# Reading the interface between a minibinder and a DUF3606 protein

An arginine on one of the target's helices meets the binder in two ways, pairing its charge with acidic side chains while hydrophobic ones rest against it. It belongs to a DUF3606 domain-containing protein from Alphaproteobacteria, our target for a ranked series of 94-residue minibinders. Nothing here has been measured: every structure and every effect on binding is predicted.

Target sequence: MSKLKTEERQDLSESKFALPEERKYPVEDKAHARNAKARAAQQEKVGNLSTADRKKVDAKADKVLGGK

Starting binder: SISKEKARKNLEASIELIANLYKEYGIEVDLSKSMEDLLKLIEEKYEKARENKSAGNLLYDVLIDFLENMGYPEGDADEKGIPAMVDVNKIINQ

That arginine is the target's Arg39. The binder surrounds it with Leu17 from helix 1 and Asp61, Val62 and Asp65 from helix 3. Helix 1 also runs past target Gln42, Val46 and Asn48, while helix 3 reaches target Arg9, Ala31, His32 and Asn35.

Each mutant is made from the working design, meaning the best so far, and compared with it. Swaps always refer to the binder.

## A13E

The predicted binding outcome for A13E, compared with the starting design, is a large loss. Ala13 in binder helix 1 rests against target Gln42. Glutamate adds a hydrogen bond to that residue, packing against target Val46 and a salt bridge to target Lys45. These contacts look favorable and do not explain the loss, though stripping water from a charged group may cost more than they repay. Alanine stays.

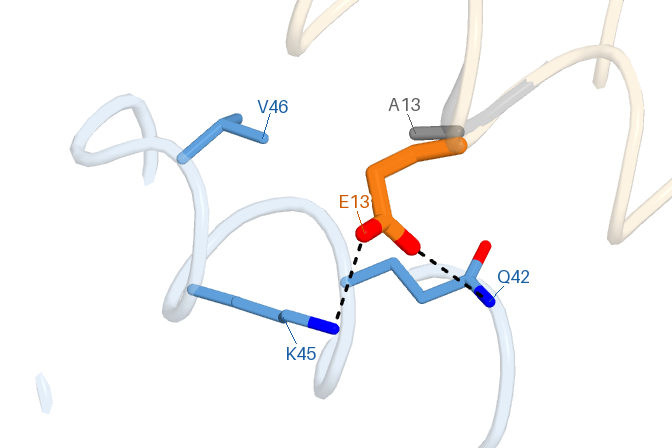
A13E beside target Gln42, Lys45 and Val46, with the old side chain gray, the new one orange and target residues blue. In every panel, a dashed line is a polar contact in that particular model; the discussion ignores those that don't recur across predictions.

## K6R/D61E/N69H

K6R/D61E/N69H probably impairs binding severely. Beforehand, binder Lys6 in helix 1 hydrogen-bonds to target Asn48; in helix 3, Asp61 pairs with target Arg9 and Arg39, and Asn69 hydrogen-bonds to target Gln43. The mutant cannot be placed reliably on the target, so we have no new contacts to read and cannot blame any one swap. None is kept.

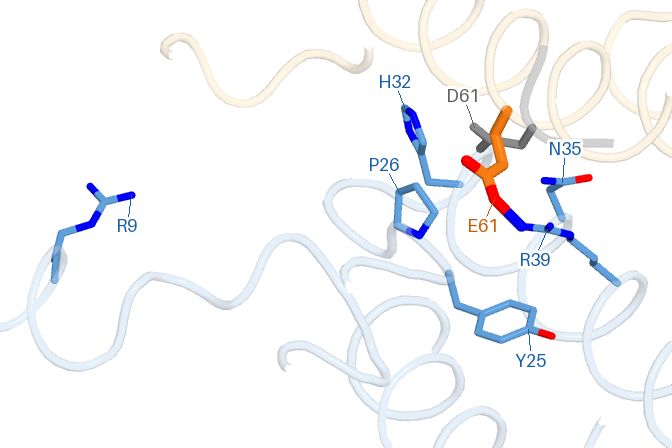
D61E with nearby target residues, including Arg9, Pro26 and Arg39.

## N10L

If we introduce N10L, we can expect looser binding. Asn10 in binder helix 1 hydrogen-bonds to target Asn48, whereas leucine, lacking a polar group, leans on target Val46. Binder Lys9 loses its own contact with that valine, and polar links to target Thr6 and Lys24 disappear too. The new packing seems a poor trade, and asparagine stays.

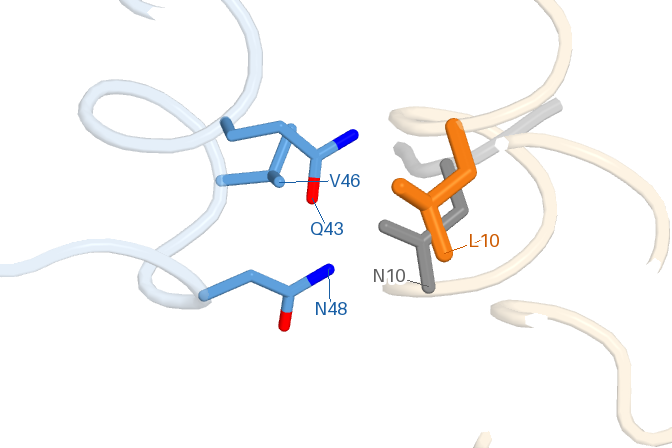
N10L among target Gln43, Val46 and Asn48.

## N57S

The N57S swap greatly enhances predicted affinity for the target. Asn57 in binder helix 3 only grazes target Lys5 and His32, but serine forms a hydrogen bond with that histidine. Binder Asp76 also settles against target Ser2. The shorter side chain plausibly puts its polar group at a better distance from the ring. This mutant becomes the working design.

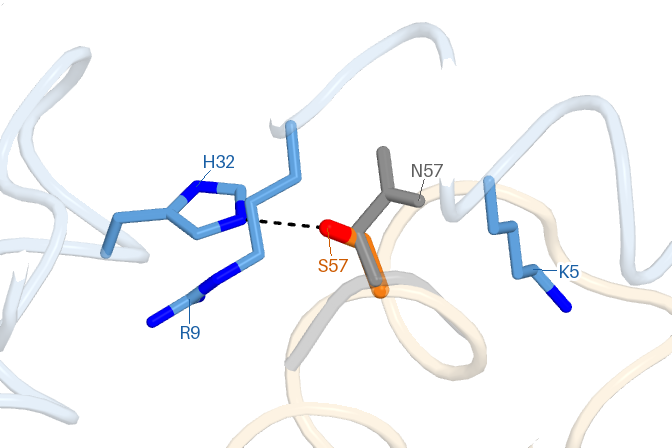
N57S with target Lys5, Arg9 and His32.

## L17I/L58A/D65E

Against the new working design, the computed outcome for L17I/L58A/D65E is a large loss. Binder Leu17 normally lies against target Ala38, Arg39 and Gln42. In helix 3, Leu58 covers target Ala31, His32 and Asn35, and Asp65 pairs with target Arg39. No dependable bound arrangement emerges for the mutant, perhaps because packing and charge pairing are disturbed together, and we set it aside.

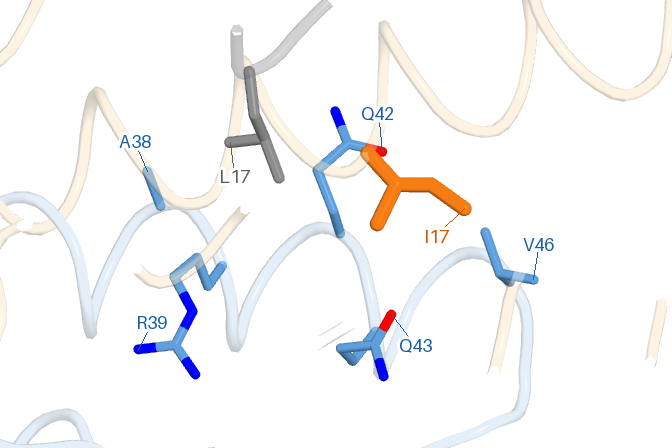
L17I laid onto the earlier design's pose, near target Ala38, Arg39 and Gln42.

## A55L

A55L probably makes no difference to binding. Position 55 lies in binder helix 3, yet neither alanine nor leucine keeps up any contact with the target. Extra hydrophobic surface presumably earns nothing without a partner, and the working design is unchanged.

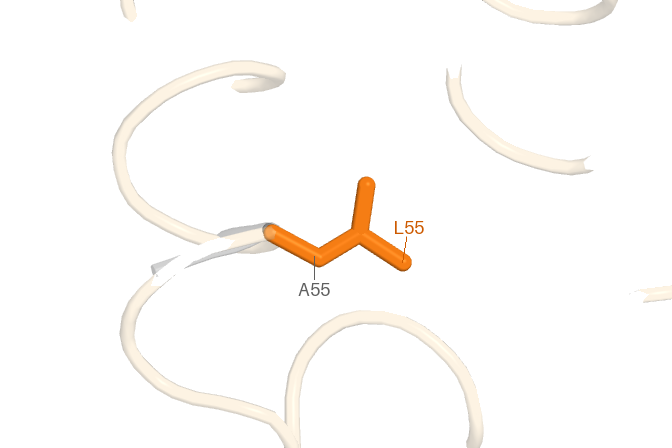
A55L, with no target residue close enough to draw.

## S54E/G56A/D61E

With S54E/G56A/D61E, we can expect tighter binding. All three swaps lie in binder helix 3. Glu54 packs against target Ala31, which serine only brushed, although it comes near the like charge of target Asp29. Ala56 gives up glycine's faint contact with target Lys5, but alanine generally stabilizes helices.

In the working design, binder Asp61 touches target Pro26 and Arg39 but forms a salt bridge only with Arg9. The longer glutamate pairs with both arginines and packs against them. Binder Ile64 also gains contact with target Arg9, while the backbone of binder Leu58 loses its hydrogen bond to target Asn35.

Better reach is an attractive explanation, but D61E is never tested alone and also appeared in an earlier losing mutant. The credit belongs to the set, and all three swaps are carried forward.

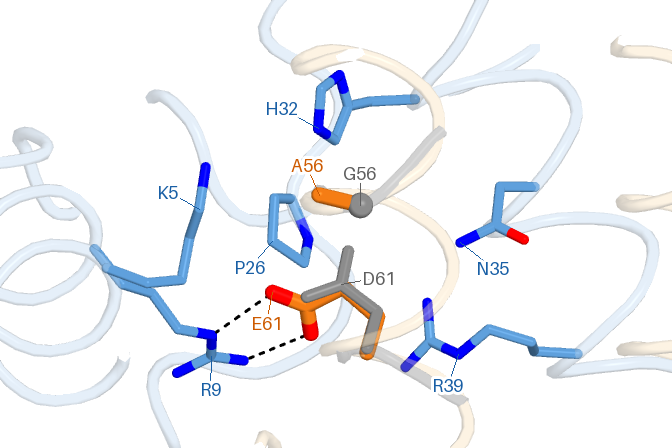
D61E and G56A with target residues including Lys5, Arg9, Pro26 and Arg39.

## E54M/L58N/I64W

The E54M/L58N/I64W combination sharply reduces modelled affinity. Along binder helix 3, Met54 keeps contact with target Ala31 and adds His32. Binder Asn58 hydrogen-bonds to target Asn35 but abandons leucine's packing on Ala31 and His32. Binder Trp64, despite its size, scarcely meets target Arg9, where isoleucine sat snugly. Lost packing at positions 58 and 64 may outweigh the additions, and the mutant is dropped.

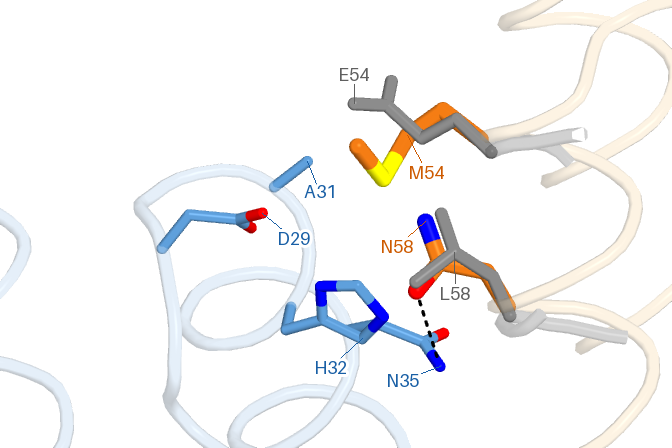
L58N and E54M beside target Asp29, Ala31, His32 and Asn35.

## L21K/K53R/L58K

For L21K/K53R/L58K, the predicted result is a large loss relative to the working design. Binder Leu21 in helix 1 and Lys53 in helix 3 make only glancing contact with target Asn35 and Lys5, respectively, whereas binder Leu58 is well packed. A charge in that packed position is a reasonable suspect, but the mutant's placement is too uncertain to check. We keep none of these swaps.

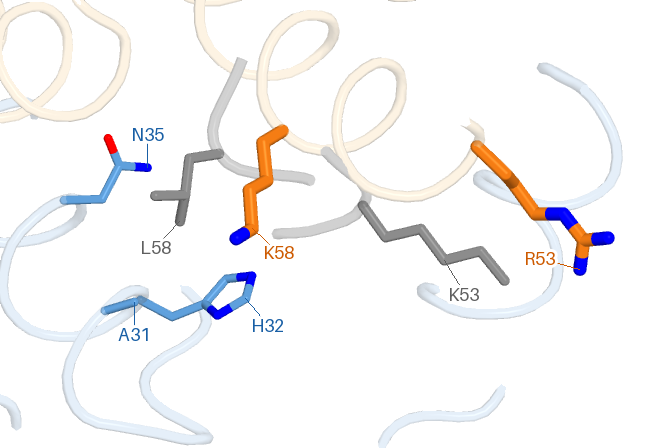
L58K and K53R laid onto the earlier design's pose, with target Ala31, His32 and Asn35.

## L17D/L58T/E68Y

L17D/L58T/E68Y probably weakens binding a great deal. Both binder leucines give way to smaller, more polar residues, and tyrosine cannot reproduce the salt bridge from Glu68 in helix 3 to target Lys24. Aspartate near target Arg39 might look appealing, but it offers little of leucine's hydrophobic surface. Without a trustworthy model of the complex, this remains inference. The working design stands.

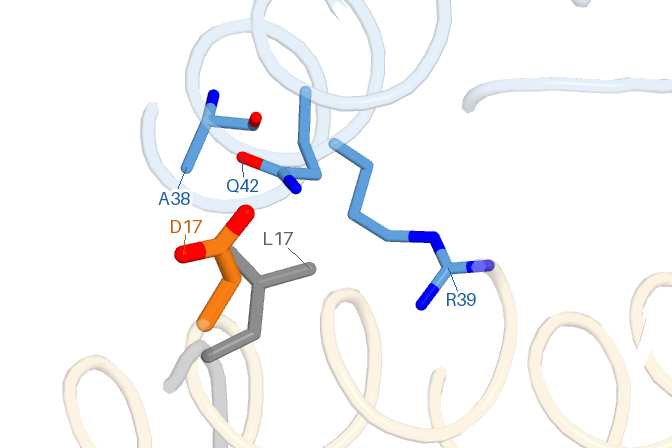
L17D with target Ala38, Arg39 and Gln42.

## E16K/E24K/I64L

If we introduce E16K/E24K/I64L, predicted binding holds steady. In binder helix 1, Glu16 hydrogen-bonds to target Gln42 and Glu24 pairs with target Arg34. The lysines lose these links and sit near the positive charges of target Lys45 and Arg34. Binder Leu64 preserves packing on target Arg9, and the backbone bond from binder Leu58 to target Asn35 returns. Either the glutamates contribute little or the changes offset each other. The swaps are not adopted.

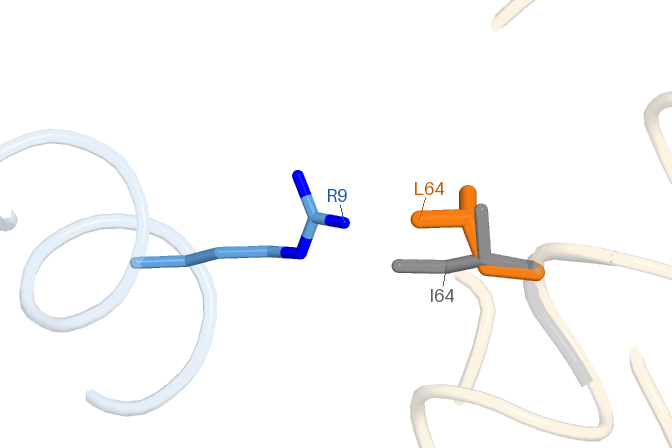
I64L next to target Arg9.

## D76E

The D76E swap is neutral with respect to predicted affinity. Asp76, in a binder loop, hydrogen-bonds to target Ser2 and rests against it, while glutamate hardly reaches it. This suggests the contact is worth little, as is common for polar contacts near a chain's end. Aspartate stays.

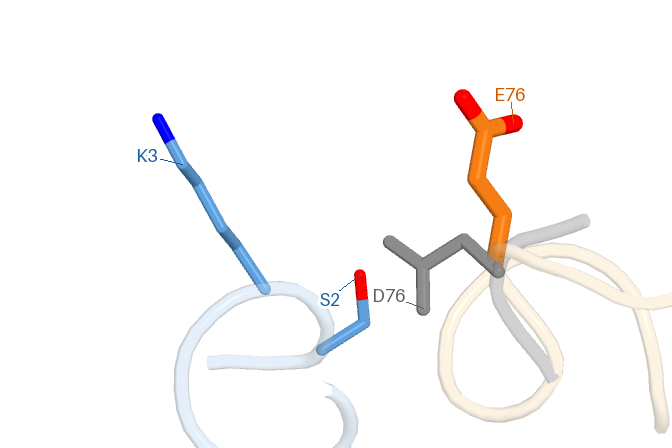
D76E near target Ser2 and Lys3.

## R50S

The computed outcome for R50S, set against the working design, is a wash. Arg50 in binder helix 2 just skims target Met1, and serine makes no lasting contact. Elsewhere, binder Asp78 gains a salt bridge with target Lys5 and binder Leu58 recovers its backbone bond to target Asn35. These additions bring no evident benefit, so the swap is left behind.

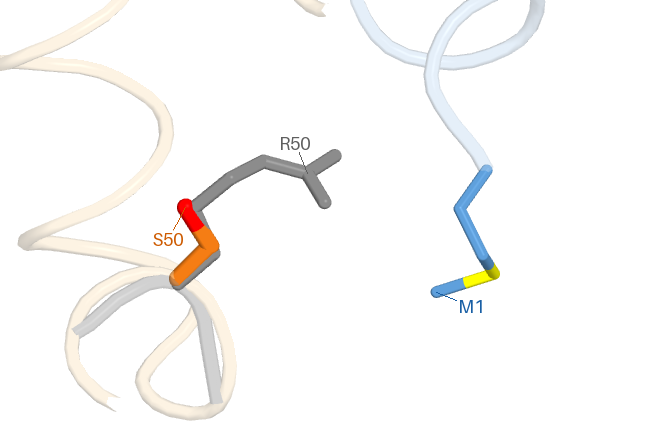
R50S with target Met1.

## K6R/L58M/E61F

K6R/L58M/E61F probably impairs binding heavily. Binder Arg6 retains the hydrogen bond to target Asn48 and bonds to the backbone of Val46, the target residue that lysine packed against. Binder Met58 covers the same residues as leucine. Binder Phe61 still lies against target Arg9, Pro26 and Arg39 but cannot form salt bridges, and binder Asp76 lets go of target Ser2. Lost charge pairing is the likeliest cause, though the other swaps may contribute. The mutant is discarded.

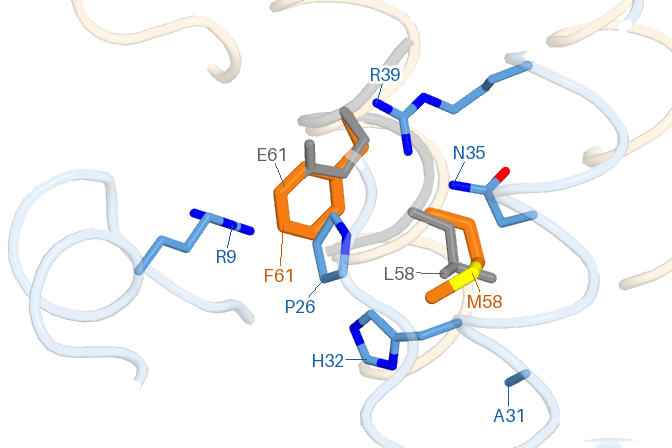
E61F and L58M with target Arg9, Pro26, Ala31, His32, Asn35 and Arg39.

## E16V/E24W/N69T

With E16V/E24W/N69T, we can expect much looser binding. Besides changing the helix 1 glutamates, this mutant removes binder Asn69, which hydrogen-bonds to target Gln43 and Asn48. It yields no convincing bound structure. Since the glutamates were replaced earlier without net harm, suspicion falls on the shorter threonine, although valine and tryptophan could cause trouble that lysines do not. Nothing is carried forward.

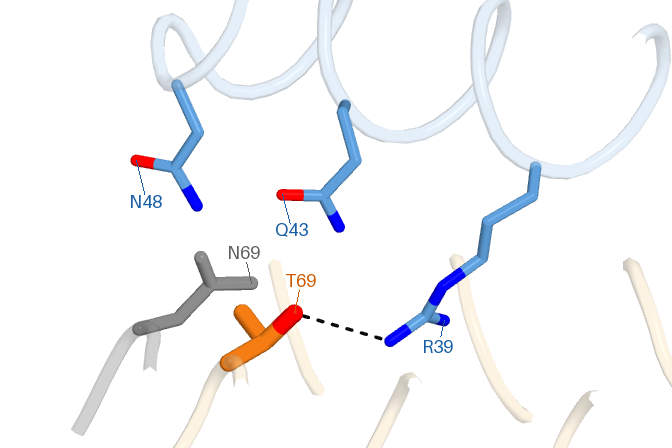
N69T among target Arg39, Gln43 and Asn48.

## L58A

The L58A swap reduces predicted affinity for the target. Alanine still touches target Asn35 but falls short of Ala31 and His32, and binder Val62 loses its packing on target Arg39. A new salt bridge between binder Glu54 and target Arg34 apparently cannot compensate. Because this swap comes alone, it is direct support for the value of leucine here, and leucine stays.

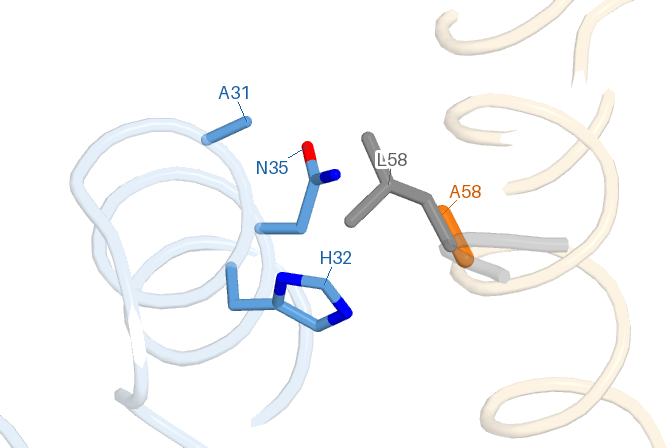
L58A beside target Ala31, His32 and Asn35.

## K23E/K40R/Y60E

Compared with the working design, K23E/K40R/Y60E is predicted to come out even. Binder positions 23 and 40, in helices 1 and 2, have no stable target contact before or after. Tyr60 in binder helix 3 lies against target Lys5 and Arg9 and hydrogen-bonds to Thr6, and glutamate keeps almost none of this. Contacts with target Ser2 vanish as well. The contacts do not explain why so little changes, and the working design is retained.

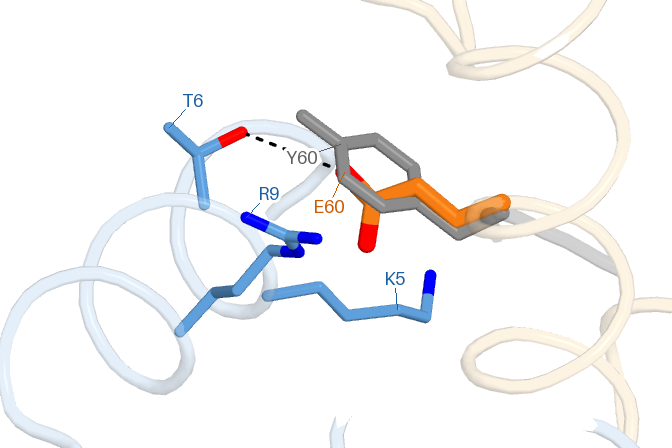
Y60E with target Lys5, Thr6 and Arg9.

## The resulting design

The best design of the series carries S54E/G56A/N57S/D61E. It is predicted to bind far better than the start, and its interface is modelled with confidence.

Final binder: SISKEKARKNLEASIELIANLYKEYGIEVDLSKSMEDLLKLIEEKYEKARENKEAASLLYEVLIDFLENMGYPEGDADEKGIPAMVDVNKIINQ

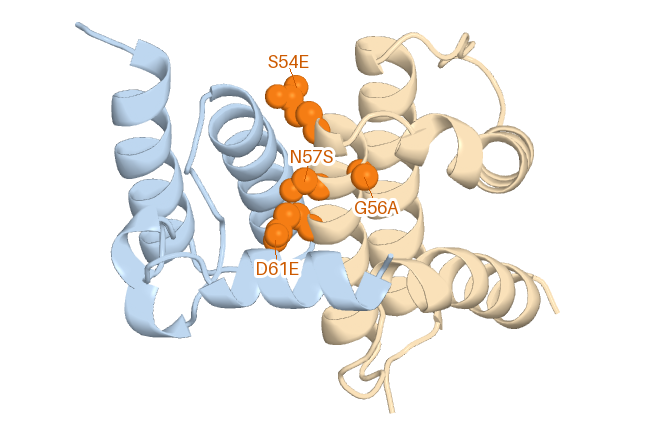
The whole final complex, with the target pale blue, the binder pale orange and side chains that differ from the start as orange spheres.

## What this target wants from a binder

The predictions favor a binder whose helix 3 combines close packing with well-placed polar groups. The cleanest evidence supports a small serine at 57, hydrogen-bonding to target His32, and leucine at 58, covering target Ala31, His32 and Asn35. Every mutant that replaces this leucine fares worse. Glutamate at 61, reaching target Arg9 and Arg39, is favored in the company of binder Glu54 and Ala56.

On binder helix 1, the predictions prefer alanine to glutamate at 13, and a hydrogen-bonding asparagine to leucine at 10. The binder's hydrophobic Leu17, acidic Asp65 and polar Asn69 also seem worth keeping, though they change only in combinations. Binder positions 50, 55, 60 and 76 tolerate the swaps tried, while results at 16, 24 and 64 are mixed.

The changes to avoid, on these predictions, are those that shrink the packed leucines or make them polar, put a large charged group at 13, remove the hydrogen bond from position 10, or take away the acid that sits against the target's Arg9 and Arg39.